Antibody substitutions at a helix and strand surface of LpxC

A single arginine stands on a β-strand at the border of this site, beside a largely hydrophobic patch where the sheet meets a helix. It belongs to UDP-3-O-[3-hydroxymyristoyl] N-acetylglucosamine deacetylase (LpxC) from Pseudomonadota, an enzyme of lipid A biosynthesis. All structures here are computed, and each outcome comes from comparing predicted interfaces rather than from measurement.

Target sequence: MGMIQRGINLMLHQRTLDKPISAAGVGLHTGQRVEMTLRPASEDIGIRFRRLDIDPVQEIQANAHNVTDTKLGTTITQNDASIMTVEHLLAAFSGLGIDNAYVDIHGPEVPIMDGSAASFILLVELAGIKEQKAPKKFLRIKKKSKSRGRR

Starting antibody Fv: VH: QVQLVQSGAEVKKPGASVKVSCRASGYNIRYSGISWVRQAPGQGLEWMGWINPYDGKTDYSQKLQGRVTMTTDTSTNTVYMELRTLQSDDTAVYYCARVPYFRFLGLTIPQKEVWGQGTTVTVSS VL: DVVMTQSPLSLPVTLGQPASISCRSSQSLPDSDDYTYLNWFQQGPGQSPRRLIYKISKLDSGVPDRFSGSGSGTDFTLKISRVEAEDVGVYYCMQDLGLRRTFGGGTKVEIK

Backbone model:
């Protein structure tokens, strides 16, 4: 049987940041200072990480297909570039309804902070939130009778 | 935009105290450090101390330790500086300034440096 | 506390000519902080101080590129490549290693 489709408010709009905001903190895995900047992005861009420490700059889209490791934090990978420890920042974006943003980072990981989303929530609030014109996108999940492979 | 607006000029006698206010507009004062600096007539800038309005922590210059107290009232978005036991050499313009970084739960967030307009305090007998 | 020593105390300059101000700290100012550690401020008559330079050499927003900063360790320099009439005022270096700020004694720049 298929997934239950939930009622969704079709008047909800996509959101991005109102202005860029920079921060620095310590990486869990490297122990090094990591600089990052959250930036507004156009409608339908999604959340994209950009490794500014790699030449040429490497971009990694935050989606389920790109998740490659969840042992000691969530790692996303695209085209052999990776960003580690993305879970708390992405949780803050999700909790605040941010659909579109660039995350520019000078290193292989998002700073860990206190191990929660709290500092990233503040960072987004300080940047401000801008409502965009495009409606939020919904996925309608249908049951597959003969599918196999990964979930 | 972001502004710091200070209380008006004060005239005091030796031995009195003065309390200068610094009200922020355009942002929540809880999320920035505030530094206080004074300048006697014809003299240079002298750092007095700072306060973190998030947790109330303070650090004062050695010269003023014991005579100065800095406090926050987040409900009015205001920081206060009180200087006690005034003498004539405390006559100065007193400035508040936003420290250009804020530290929160392991993050360092850069901010623009912003200064108040200054408050003239005159101590005369 | 870190003591900051500026020279000269007074700097009369001719319009269009370069100016240079020196600042020395009583201890080395390493880049061990997430904040700025050596700054330059400008103050015109009757005005609040304005930051020109942070992290030794980085221009603050809106500051003309005729201003530059340099130095390391204990010795730092502010330069104005061509002095303009609007550059008159008192210039201060300031260190903020850790949370404690200290200022130099100031250098008065004026047109002769």

Binder residues are marked HC (heavy chain) or LC (light chain) and numbered sequentially along each chain; unmarked residues are the target's. Initially, CDR-H3 spans the strand from I21 to A24 and the helix from A118 to L126, while CDR-L1 meets the arginine, R33. Each round modifies the baseline, the best design so far.

The first round makes HC G33->Y in CDR-H1, where the glycine has no stable contact with the target. The variant comes out ahead in the prediction and becomes the baseline. The tyrosine makes no stable contact either, so the interface offers no direct explanation.

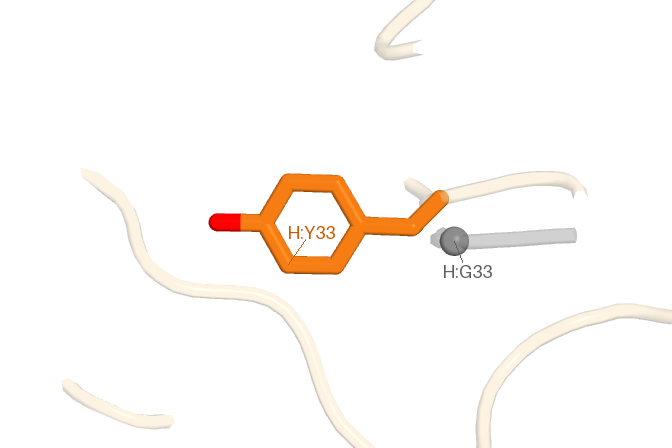
HC G33->Y, with the old residue in gray and the new in orange; target residues, blue in these close-ups, are too distant to appear. Only one of the repeated predictions is pictured each time, with dashes for its possible hydrogen bonds; the description keeps to bonds found in a majority of the models.

Round two combines HC L105->Q + HC G106->A + HC L107->I in CDR-H3. HC L105 rests on A118, HC G106 grazes A24, G25 and M113, and HC L107 nestles among A23, P111, M113, S119, F120 and L123. The combination is predicted to be severely damaging. No reliable pose emerges, and this round cannot apportion the loss among the three.

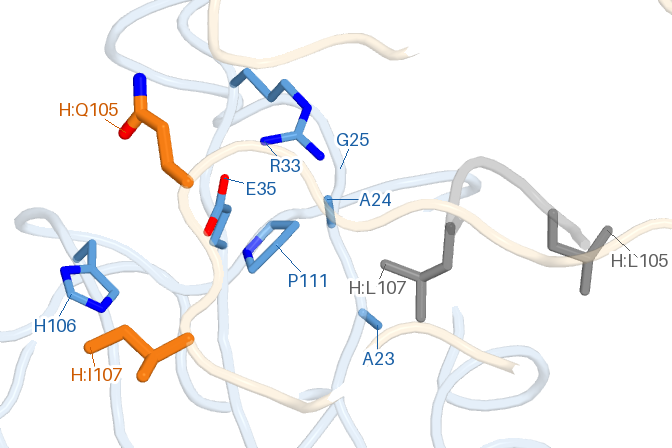
HC L105->Q and HC L107->I laid onto the earlier pose, with A23, A24, G25, R33 and P111.

HC L105->F then replaces the leucine lying against A118. This variant falls far behind in the prediction and cannot be placed with confidence. There may be too little room for an aromatic ring at this end of the helix.

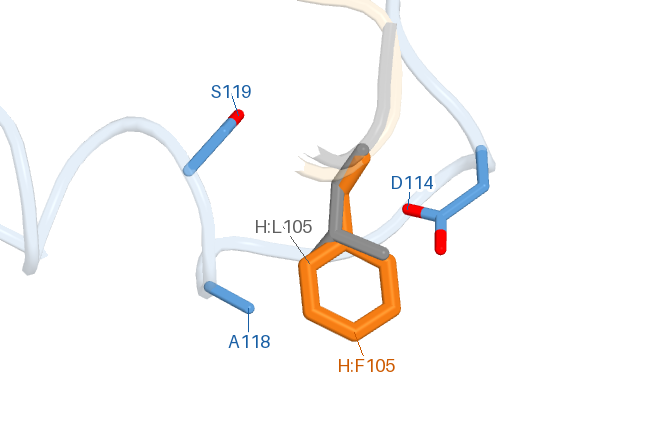
HC L105->F beside D114, A118 and S119.

Round four tests HC L107->I alone, in the hollow between A23 and the helix residues S119, F120 and L123. It underperforms badly in silico, leaving no dependable pose. Isoleucine matches leucine in size but branches nearer the backbone, which suggests that the hollow selects for shape as well as hydrophobicity.

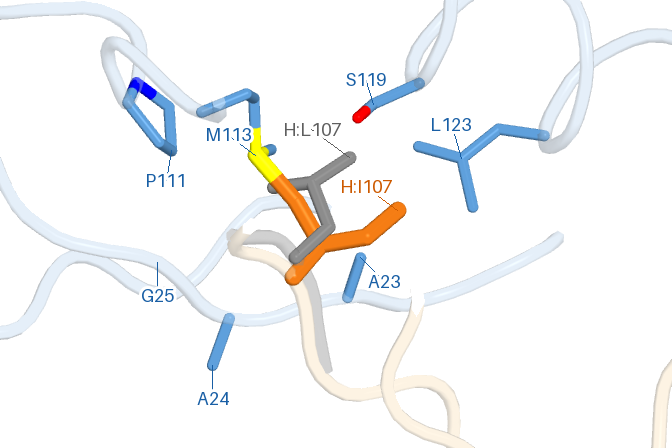
HC L107->I among A23, P111, M113, S119 and L123.

In CDR-L1, LC D34->G removes an aspartate that lies against R33 and forms a salt bridge with it. The substitution is predicted to be tolerated, with no clear gain, and is not kept. The glycine has no lasting contact, but LC Y35 now packs against R33 and hydrogen-bonds to it, perhaps compensating for the lost charge pair.

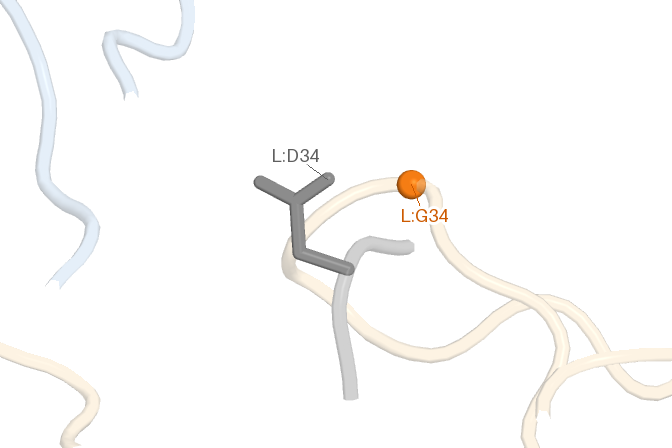
LC D34->G, with the old binder laid onto the new pose and no target residue near enough to draw.

HC Y31->F takes the hydroxyl from a CDR-H1 tyrosine that leans on L122 and L126 of the helix. This is expected to hurt greatly, and no credible pose is found. The tyrosine shows no hydrogen bond to the target, so its contacts leave the loss unexplained.

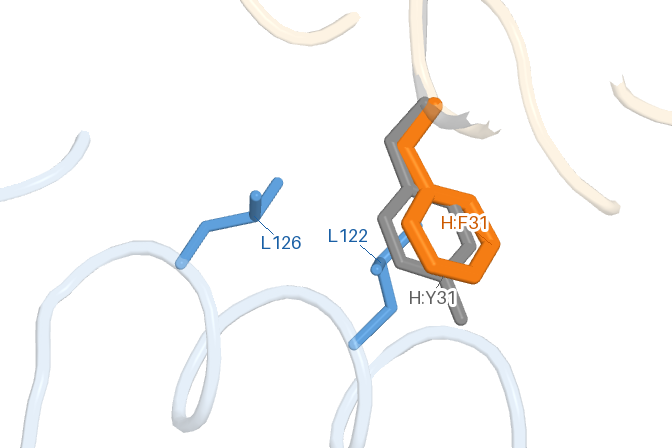
HC Y31->F next to L122 and L126.

Round seven, HC L105->G, removes the side chain that touches A118. The variant outperforms the baseline in silico and replaces it. The glycine backbone hydrogen-bonds to the backbone of D114 and to S119, while HC F104 takes over the packing on A118. Losing the side chain probably lets the loop draw closer, consistent with the poor showing of phenylalanine.

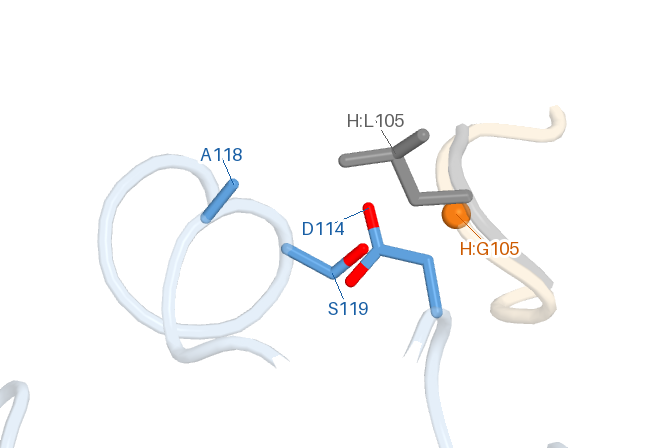
HC L105->G with D114, A118 and S119.

Next comes HC Y33->D + HC P110->L + LC G98->N. Of the old residues, only the CDR-H3 proline touches the target steadily, at S22. The prediction is essentially unchanged, and the baseline stays. HC L110 packs on S22 and A23 and forms a backbone hydrogen bond with S22, while the other two new residues make no steady contact. HC I109 gains I21 and HC F104 loses A118, so gains and losses may cancel.

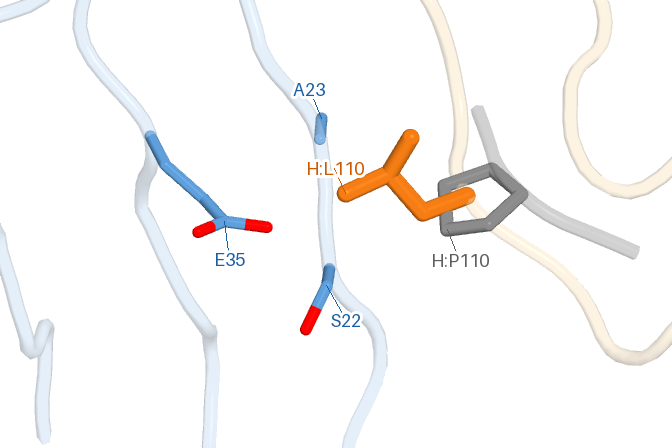
HC P110->L near S22, A23 and E35.

HC P110->S alters only that proline, which sits against S22. The substitution is predicted to be advantageous and is carried forward. Serine keeps the packing and adds the backbone hydrogen bond to S22. HC I109 again gains I21, although HC F104 loses A118 and HC L107 loses L123. Proline lacks an amide hydrogen, so replacing it plausibly lets the loop pair with the target strand, as leucine also did.

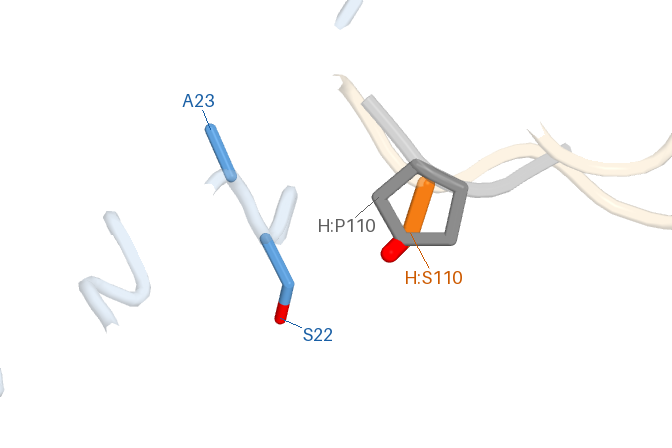
HC P110->S alongside S22 and A23.

In round ten, HC L107->F enlarges the residue now enclosed by A23, P111, M113 and S119. The design comes out far behind in the prediction. The ring loses P111 but reaches M36, F120 and L123. More contact evidently need not mean a better fit, and, as with isoleucine, the shape may be unsuitable.

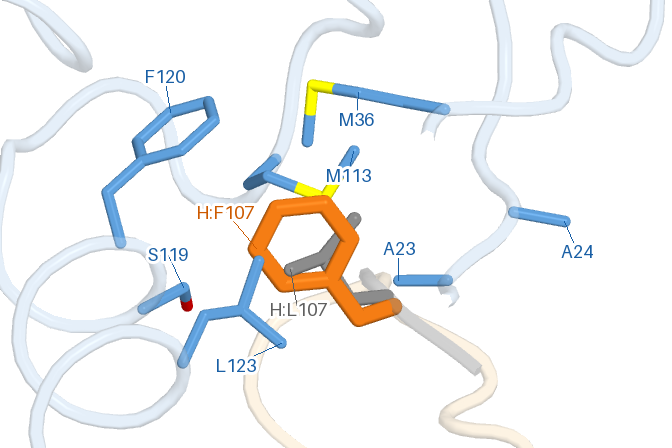
HC L107->F among A23, M36, M113, S119, F120 and L123.

The following round makes HC I109->A + HC S110->D + LC Y35->F. HC I109 bridges I21 on the strand and L123 and L126 on the helix, HC S110 pairs with S22, and LC Y35 has no steady partner. Together they are expected to hurt substantially. The antibody adopts a different pose, with both new HC residues disengaged and LC F35 on V57 and E59. Losing the hydrophobic bridge may contribute, though no substitution is isolated.

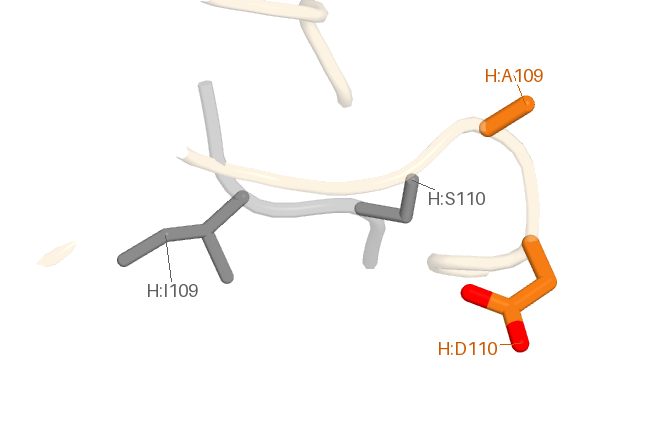
HC I109->A and HC S110->D, with the old binder laid onto the new pose and no target residue in range.

Round twelve applies HC S110->Y + HC Q111->L + LC D34->G. The serine pairs with S22, the glutamine has no stable contact, and the aspartate holds its salt bridge to R33. The set comes out ahead in the prediction and becomes the baseline. HC Y110 retains the backbone bond, lies along S22, A23 and A24, and hydrogen-bonds to R33. HC L111 brushes L126, and LC G34 has no steady contact. Elsewhere, LC Y35 packs on R33, HC F102 on L122 and HC F104 on A118. Broader coverage of strand and helix may explain the gain, but the credit belongs to the set.

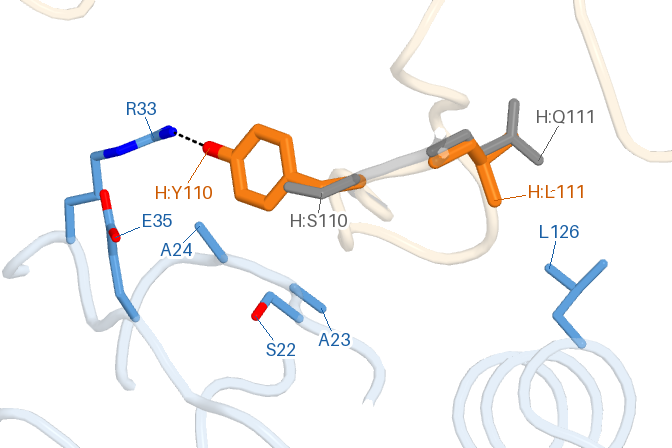
HC S110->Y and HC Q111->L with S22, A23, A24, R33 and L126.

HC Y31->F + HC L107->F + HC I109->S alters residues that touch, respectively, L122; P111, S119 and F120; and I21, L122, L123 and L126. In silico the variant underperforms drastically, with no trustworthy pose. Each phenylalanine substitution was already damaging alone, so the serine's share cannot be judged.

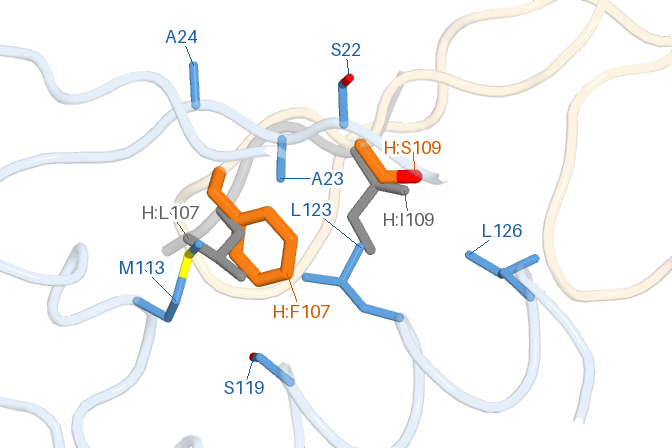
HC L107->F and HC I109->S near A23, M113, S119, L123 and L126.

Round fourteen introduces HC Y31->L + HC G105->T + LC K55->L. The tyrosine rests on L122, the glycine now only skims D114 and S119, and the CDR-L2 lysine grazes E35. The combination is expected to hurt and is set aside. HC L31 reaches L122, E125 and L126, HC T105 packs on D114 and hydrogen-bonds to S119, and LC L55 has no steady contact. HC L107 gains A23 and HC L111 settles on L126, but HC F102 and HC I109 both lose L122. That loosening may underlie the decline, which no single substitution can be assigned.

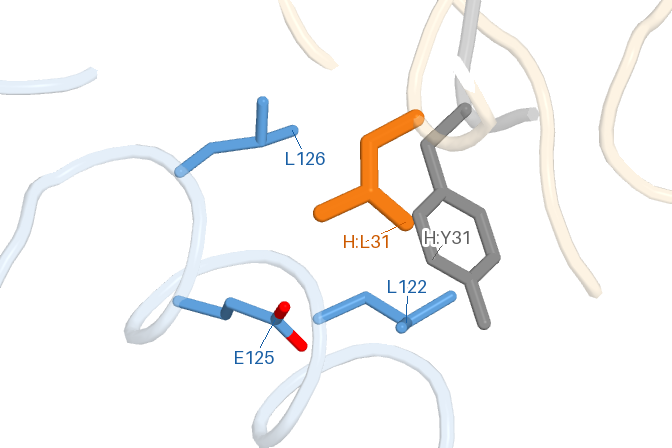
HC Y31->L against L122, E125 and L126.

The best design is therefore that of round twelve, which differs from the start by HC G33->Y + HC L105->G + HC P110->Y + HC Q111->L + LC D34->G. It comes out far ahead of the start in the prediction, with a confidently modelled interface.

Final antibody Fv: VH: QVQLVQSGAEVKKPGASVKVSCRASGYNIRYSYISWVRQAPGQGLEWMGWINPYDGKTDYSQKLQGRVTMTTDTSTNTVYMELRTLQSDDTAVYYCARVPYFRFGGLTIYLKEVWGQGTTVTVSS VL: DVVMTQSPLSLPVTLGQPASISCRSSQSLPDSDGYTYLNWFQQGPGQSPRRLIYKISKLDSGVPDRFSGSGSGTDFTLKISRVEAEDVGVYYCMQDLGLRRTFGGGTKVEIK

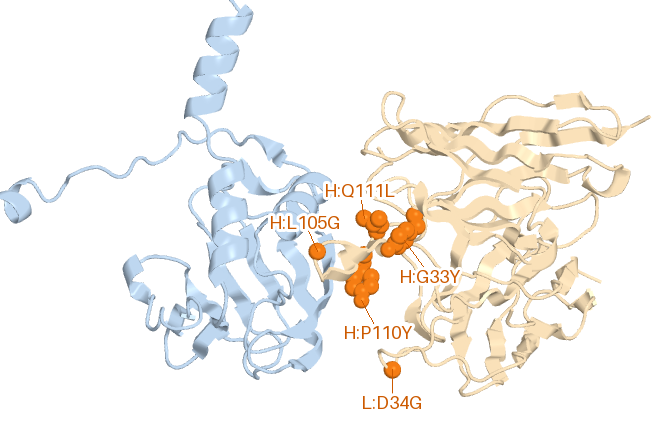
The final complex, with the target pale blue, the binder pale orange and the changed side chains as orange spheres.

For this target, the predictions favor a CDR-H3 that pairs with the strand and covers the helix with hydrophobic side chains. HC T108 and HC Y110 supply backbone hydrogen bonds to A24 and S22, and HC 110 is best freed of proline. Leucine at HC 107 fits against P111, S119 and F120, while HC I109 links I21 to the helix leucines. The aromatic HC Y31, HC F102 and HC F104 gather around L122, and glycine is preferred at HC 105. R33 can be met by tyrosines at HC 110 and LC 35, without a salt bridge. The predictions argue against isoleucine or phenylalanine at HC 107 and phenylalanine at HC 31 or HC 105. Shrinking HC I109 also looks risky, although it was tested only in combination.